Q: The target is the outer membrane chaperone Skp (OmpH), from the Bacteroidota/Chlorobiota group.

Target sequence: MKKLLIIITIMFLTNHSFSQELKIGYTNVEYILSFLPETKQVQAEVQAYGTQLQNQLQSKITDFQSKADVFQKSAATLTDIIRADKQEELQNLQASIQKFQTEAQTSIQKKEQDLFKPLFEKISNAINTVSEKNNYSHVFSAGVPGVDVLLYARPSDDISLLVFEELGIDPPPTQE

Starting minibinder: MEDESGASFRSFRKRRELFRALNQAAQEQLELMSLIIELKLNGDGGDPDTKKKIQELEEALEQLQKQFEALQKQLQ

The two are predicted to dock like this:
């Protein structure tokens, strides 16, 4: 009887030792990204790429406007065959411009994703390292527009300062 | 005191929104120009309703062109 009670008591005590504790953190990845030294260069490259494509689009629209204006002024004096040919030319130019608009939009998004990808990987690796060092079980992304995953989190669970330290970058001054 | 990194990132996002707005305005301009041309060439030019529609579309196009120019100035 006494030996069985001792064994049951020991088993009960040892079972308390296997409980795993959740430690949940959060950080705003875009905020961290804004302080990486590479971010300004990547932003400048994406902006220059977007500006180049916008200038090309403006040139195409100006060309369409010019050709459309000439056609409207001369259409009544053209033969039916020549008028139809010029109208088809304008329709083909319109389709080409619309295709360029769609492709340019997609291309800017891809350029942005490709250029920011290594920066996001750098931040992701820093988050993993910080989480392992500090025994975080989970880290949530905060501040994602339209994604209400994190309705409340205490300020002490914000791991951003630890991430800045791991990345070797100076965080912004805190307000006290 | 203003956070310079935050201000730089907000400027980057603003320019991205401007590019989207410019692309949308350009598409709308092109659609209006094409519709106006089609109505002038293939519509019943003597129909008062057709003439009124063309005038309304031309006024809308003018407003879009002004908006497009204003957006372009913000990029510069």
């Amino acid at each position: 009887m006494k030996k069985l009670l001792i064994i049951i008591t020991i088993m009960f005590l040892t079972n308390h030792s296997f409980s795993q504790e959740l430690k949940i953190g959060y950080t705003n990845v875009e905020y961290i990204l804004s302080f990486l030294p590479e971010t300004k260069q990547v932003q400048a490259e994406v902006q220059a790429y977007g500006t180049q494509l916008q200038n090309q689009l403006q040139s195409k629209i100006t060309d369409f406007q010019s050709k459309a204006d000439v056609f409207q002024k001369s259409a009544a004096t053209l033969t039916d065959i020549i008028r139809a040919d010029k109208q088809e030319e304008l329709q083909n130019l319109q389709a080409s411009i619309q295709k360029f608009q769609t492709e340019a939009q997609t291309s800017i998004q891809k350029k942005e994703q490709d250029l920011f990808k290594p920066l996001f990987e750098k931040i992701s690796n820093a988050i993993n390292t910080v989480s392992e060092k500090n025994n975080y079980s989970h880290v949530f992304s905060a501040g994602v527009p339209g994604v209400d995953v994190l309705l409340y989190a205490r300020p002490s669970d914000d791991i951003s300062l630890l991430v800045f330290e791991e990345l070797g970058i100076d965080p912004p001054p805190t307000q006290e | 005191m203003e956070d310079e990194s935050g201000a730089s990132f907000r400027s980057f996002r603003k320019r991205r929104e401007l590019f989207r707005a410019l692309n949308q305005a350009a598409q709308e301009q092109l659609e209006l120009m094409s519709l106006i041309i089609e109505l002038k060439l293939n519509g019943d030019g003597g129909d008062p309703d057709t003439k009124k529609k063309i005038q309304e579309l031309e006024e809308a196009l003018e407003q879009l062109q002004k908006q497009f120019e204003a957006l372009q100035k913000q990029l510069q």

A: All structures and effects on binding here are predictions, presumably reasonable guesses, and none is measured.

Q: What does the first trial, L30S+M33W in the binder's first helix, do?

A: It ranks level with the start, which remains the working design. Leu30 lies against the target's Phe64, Gln94, Ile97 and Gln98, whereas serine reaches only Gln101. Tryptophan keeps Met33's contacts with target Phe64 and Gln65 and adds Ile61 and Ile97. The pose shifts, and the larger side chain may compensate for the smaller.

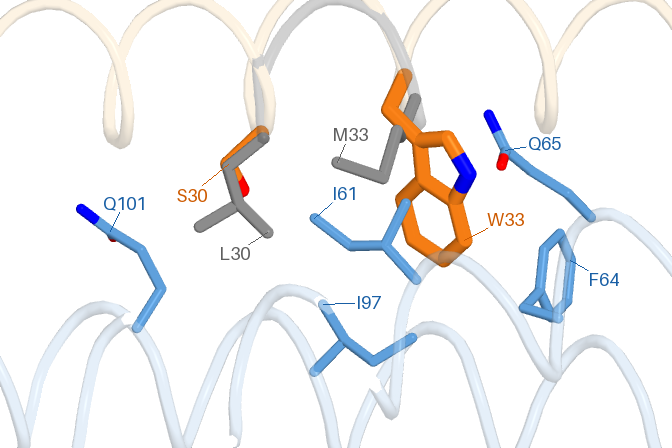
L30S+M33W near target Ile61, Phe64 and Ile97, with the old binder overlaid on the new pose, old side chains gray, new ones orange and target residues blue. Dashes in these pictures mark polar contacts in a single prediction; the discussion ignores those that don't recur across predictions.

Q: What about R15F, in the same helix?

A: It ranks far higher and becomes the working design. Arg15 touches only the target's Gln47, while phenylalanine also covers Gly50 and Ile108. Glycine has no side chain, so it probably leaves room for a flat ring to settle against the helix and bury nonpolar surface.

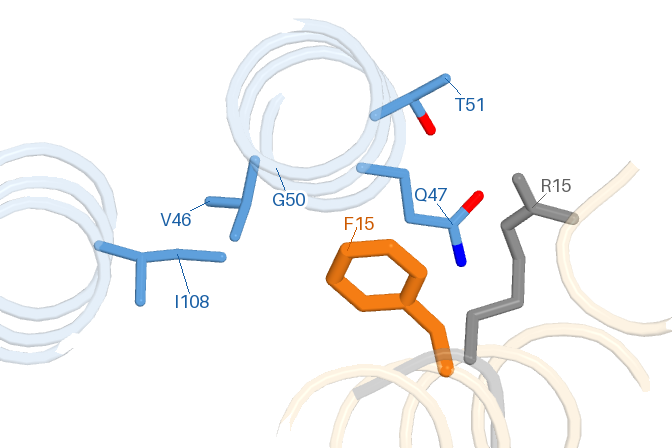
R15F near target Gln47, Gly50 and Ile108.

Q: And F19L+N23L, on the following turns?

A: The ranking barely moves, so neither mutation stays. Leu19 keeps the phenylalanine's contacts with target Gly50 and Ile108, trading Leu53 and Gln105 for Gln54. Leu23, like asparagine, touches target Gln105 and makes a backbone hydrogen bond to Gln101.

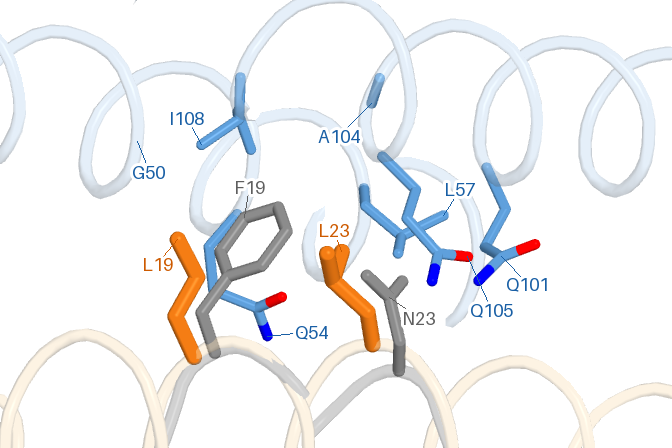
F19L+N23L near target Gly50, Gln54, Gln101 and Gln105.

Q: How does F19Y+Q27I fare?

A: This pair ranks higher and joins the working design. Tyr19 meets the same target residues as Leu19 did. Midway along the first helix, Gln27 only grazes the target's Gln101, whereas isoleucine rests against Gln98 and Gln101. Glutamine's carbon stem can support a nonpolar neighbor, which may explain the gain, though neither mutation is tested alone.

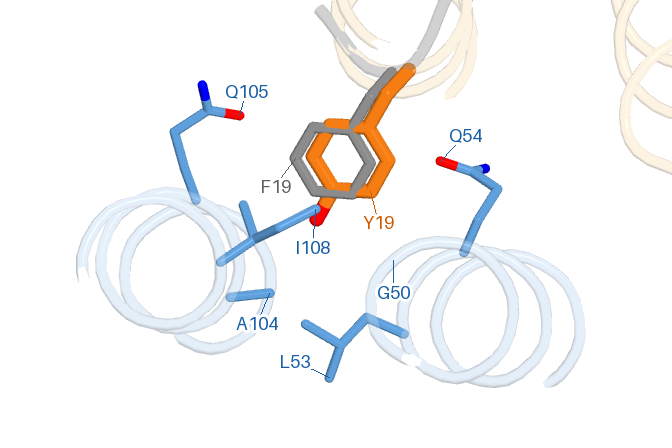
F19Y near target Gly50, Gln54 and Ile108.

Q: What happens with F12I+L75R, one mutation in each helix?

A: The design ranks lower, and both are dropped. Phe12 spans the target's Gln43, Val46, Gln47, Glu112 and Phe116, but isoleucine retains only Gln43 and Phe116. Arg75 exchanges leucine's contact with target Gln54 for Thr51 and a hydrogen bond to Asn55. Lost packing at position 12 is a plausible cause.

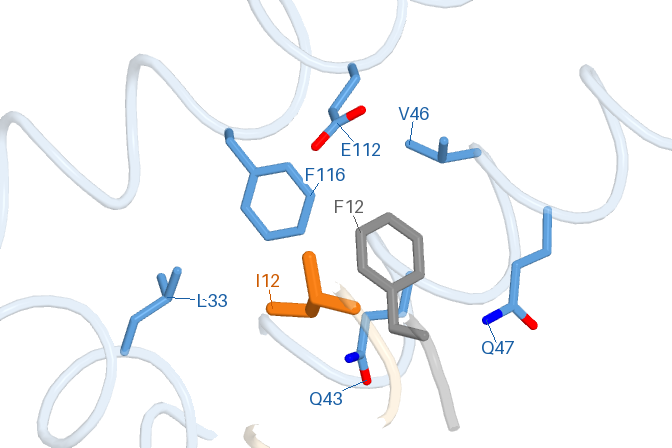
F12I near target Gln43, Val46 and Phe116.

Q: And F12V alone?

A: It ranks far lower and is discarded. Valine reaches the target's Gln43, Glu112 and Phe116 but misses Val46 and Gln47, and the binder's Phe15 loses target Ile108. Both branched replacements seem too small for the space the ring fills.

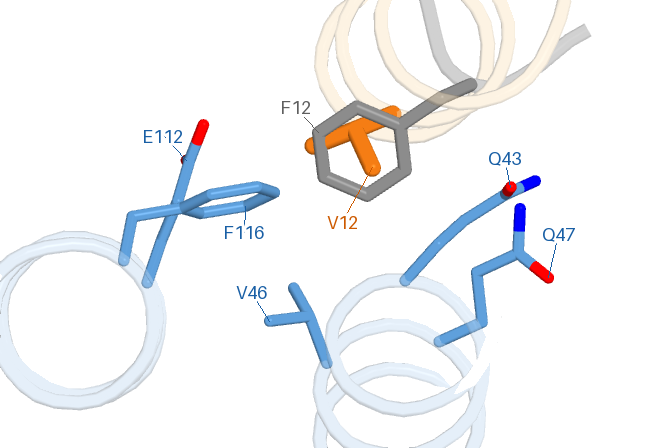
F12V near target Val46, Gln47 and Phe116.

Q: What comes of S8P+S11K+I37T, all in the first helix?

A: It ranks about the same and is not kept. Pro8 replaces serine's hydrogen bond to target Gln43 with a backbone one, and position 11 hardly reaches Gln47 either way. Thr37 gives up isoleucine's packing against target Phe64, Ala68 and Phe71 for a hydrogen bond to Gln72, perhaps an even trade.

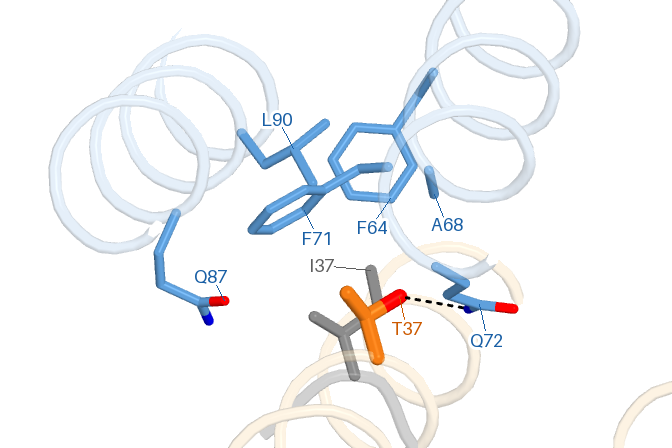
I37T near target Phe64, Ala68, Phe71 and Gln72.

Q: How about F15M+L75M?

A: That ranks lower, so the working design stands. Met15 keeps target Gln47 but loses Gly50 and Ile108, and Met75 has no stable contact where leucine touches Gln54. A flexible chain may cover the glycine less well than a ring, although either mutation could contribute.

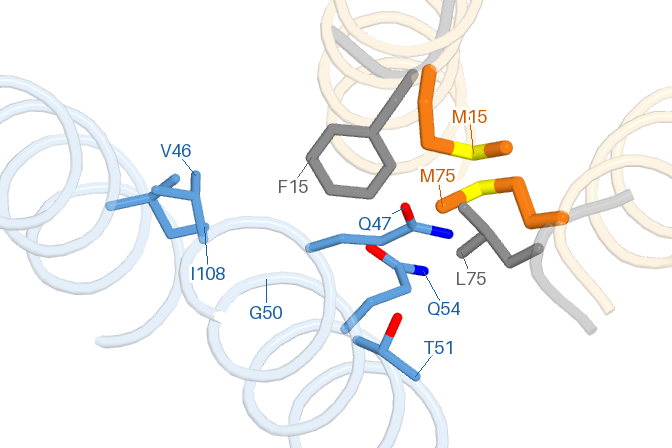
F15M+L75M near target Gln47, Gly50, Gln54 and Ile108.

Q: What does R20D+N23L+E31D do in the middle of the first helix?

A: The ranking holds steady, and none is retained. Asp20 merely brushes target Gln105, where arginine has no lasting contact. Leu23 swaps a hydrogen bond to Gln105 for packing that includes Ala104. Asp31 hydrogen-bonds to target Gln94 and Gln98, which glutamate scarcely touches. Losses elsewhere, including the binder's Lys40 bond to target Gln72, may offset this.

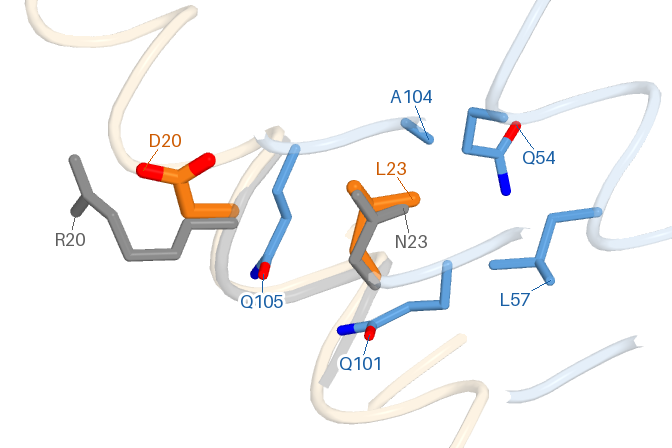
N23L and R20D near target Gln101, Ala104 and Gln105.

Q: And Q24D, in the same stretch?

A: It ranks no differently and is left out. Neither side chain contacts the target consistently, so the added charge presumably has little to act on.

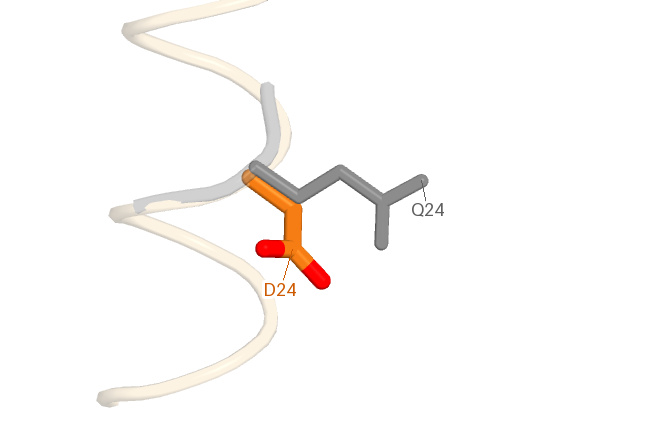
Q24D, with no target residue close enough to draw.

Q: Where does F9V+F15M land?

A: It ranks far lower, and both are rejected. Near the binder's N-terminus, Phe9 touches target Glu30 and Leu33, while valine meets only Ser34. Met15 touches Val46 and Gln47 but again loses Gly50 and Ile108. Removing two rings probably costs more than the binder's Tyr19 recovers through new hydrogen bonds to the target backbone.

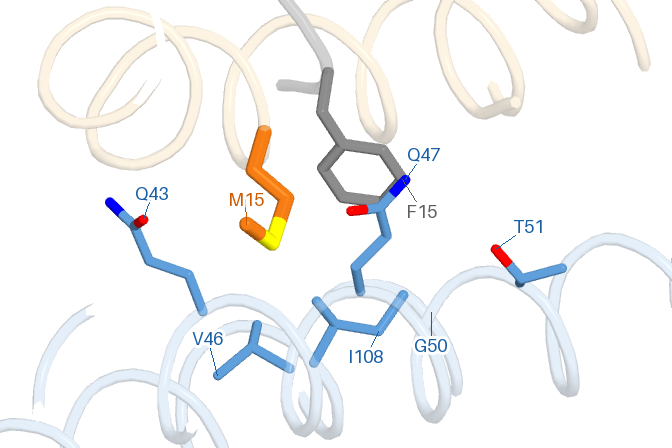
F15M near target Val46, Gln47, Gly50 and Ile108.

Q: What about S11K+I37T+L41T?

A: The trio ranks higher and enters the working design. Lys11 still only skims target Gln47. At the first helix's far end, Thr37 leaves target Phe64 and Ala68, keeps Phe71 and hydrogen-bonds to Gln72. Thr41 also keeps Phe71, exchanging Gln87 for Ala75. Threonine's methyl and hydroxyl may suit this partly polar surface. The earlier trio with S8P instead of L41T ranks level, so no single mutation earns the credit.

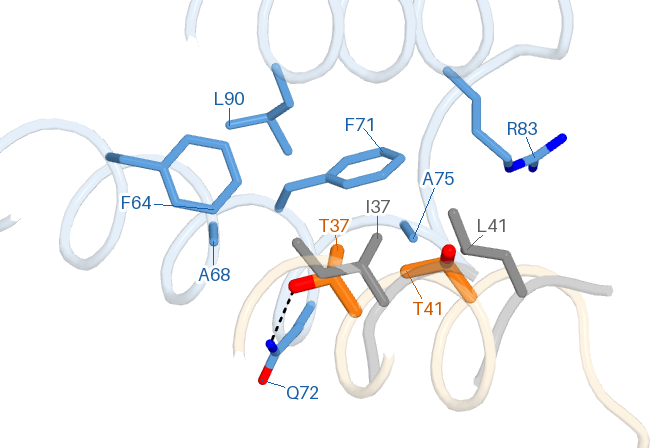
I37T+L41T near target Phe71, Gln72 and Ala75.

Q: How does N23L+E31D do on this background?

A: It ties with the working design and is set aside. Leu23 adds target Gln105 to its Gln101 contact, and Asp31 again hydrogen-bonds to Gln94 and Gln98. The contacts don't explain the lack of gain.

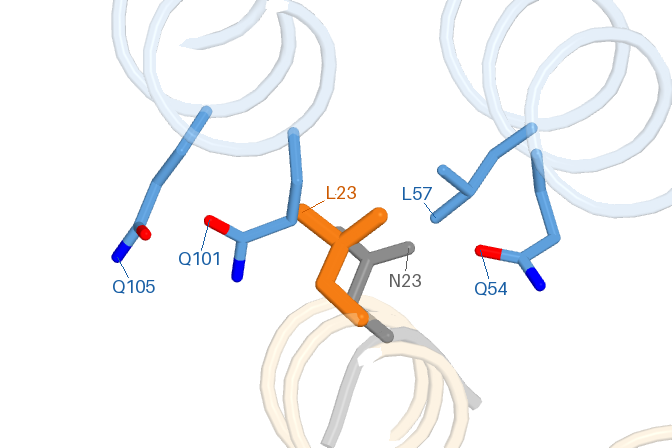
N23L near target Gln101 and Gln105.

Q: And T37L+T41I+Q65H?

A: These also rank about the same and are not adopted. Leu37 loses the hydrogen bond to target Gln72 but gains Ala68, while Ile41 keeps Phe71 and loses Ala75. In the second helix, His65 loses a marginal contact with the target's own Gln65. Nonpolar packing can apparently substitute for the threonines.

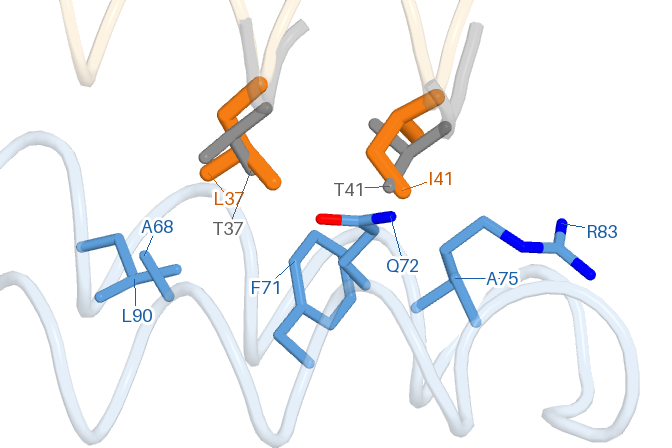
T37L+T41I near target Ala68, Phe71, Gln72 and Ala75.

Q: What is the effect of F9W+I27S+Q72N?

A: The ranking is essentially unchanged, as is the working design. Phe9 now touches only target Ser34, whereas tryptophan spreads across Glu30, Leu33, Thr39, Gln43 and Phe116. Ser27 replaces isoleucine's packing with a hydrogen bond to target Gln101, and the second helix's Asn72 firms a glancing contact into a hydrogen bond to target Gln58. Gains and losses may cancel.

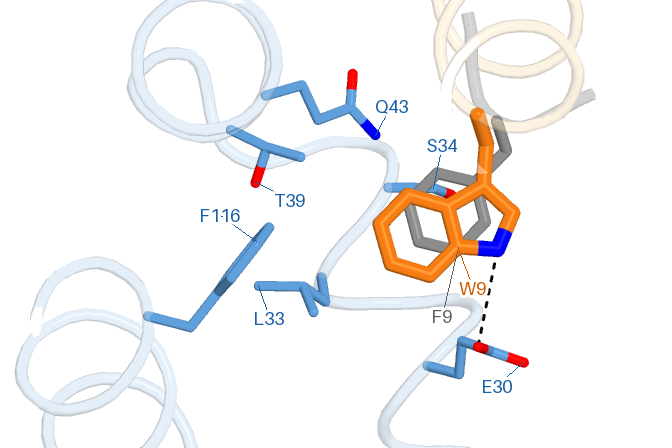
F9W near target Leu33, Thr39, Gln43 and Phe116.

Q: What about N23Y+I27Y+L30Q?

A: It ranks far lower and is abandoned. The original residues together cover target Ile61, Phe64, Gln94, Ile97, Gln98 and Gln101. The variant has no reliably predicted pose, so its contacts are unknown. Crowding by the tyrosines, or a polar glutamine facing a nonpolar patch, could be responsible.

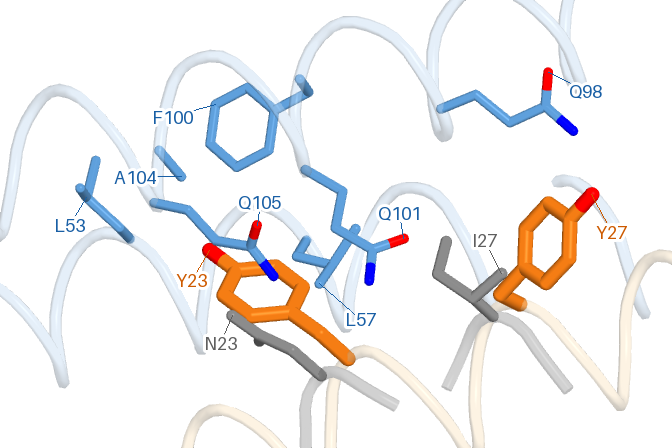
N23Y+I27Y near target Gln98, Gln101 and Gln105.

Q: And I36T+K40G+L75F?

A: This ranks far lower and is not taken up. Position 36 stays at the fringe of target Gln72, but Gly40 loses lysine's packing and hydrogen bond there, and Phe75 meets Gln47 instead of Gln54. The bond also disappears in trials that rank level, so glycine loosening the helix or Phe75 displacing the binder seems likelier.

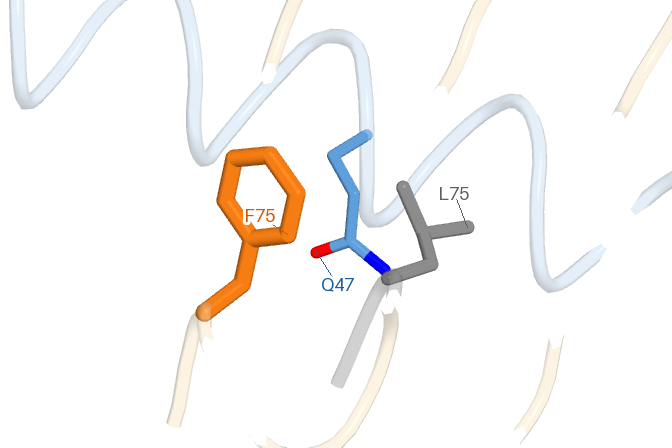
L75F near target Gln47, with the old binder overlaid on the new pose.

Q: Which design is best overall?

A: The one carrying S11K+R15F+F19Y+Q27I+I37T+L41T, which ranks far higher than the start and has a confidently predicted interface.

Final sequence: MEDESGASFRKFRKFRELYRALNQAAIEQLELMSLITELKTNGDGGDPDTKKKIQELEEALEQLQKQFEALQKQLQ

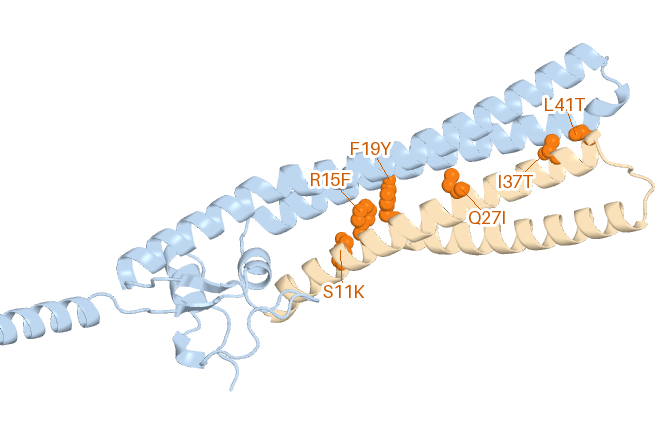
The final complex, with the target pale blue, the binder pale orange and the changed side chains as orange spheres.

Q: What does this target want from a binder?

A: The predictions favor a long helix with aromatic rings at binder positions 12 and 15, the best-supported choices. Phe12 lies between target Val46 and Phe116, and Phe15 covers Gly50 and Ile108. Tyr19 and Ile27, favored as a pair, extend the packing, while Leu30 and Met33 cover the nonpolar patch around target Ile61 and Phe64. Positions 37 and 41, beside target Phe71, accept threonines or aliphatic side chains. The binder's Arg16 forms a salt bridge with target Glu112, though its value is untested.

The predictions argue against shrinking the rings at 12 and 15. Less certainly, since these mutations come in groups, they disfavor valine at 9, tyrosines at 23 and 27 with glutamine at 30, glycine at 40 and replacing Leu75. Extra hydrogen bonds to the target's glutamines do not reliably improve predicted binding.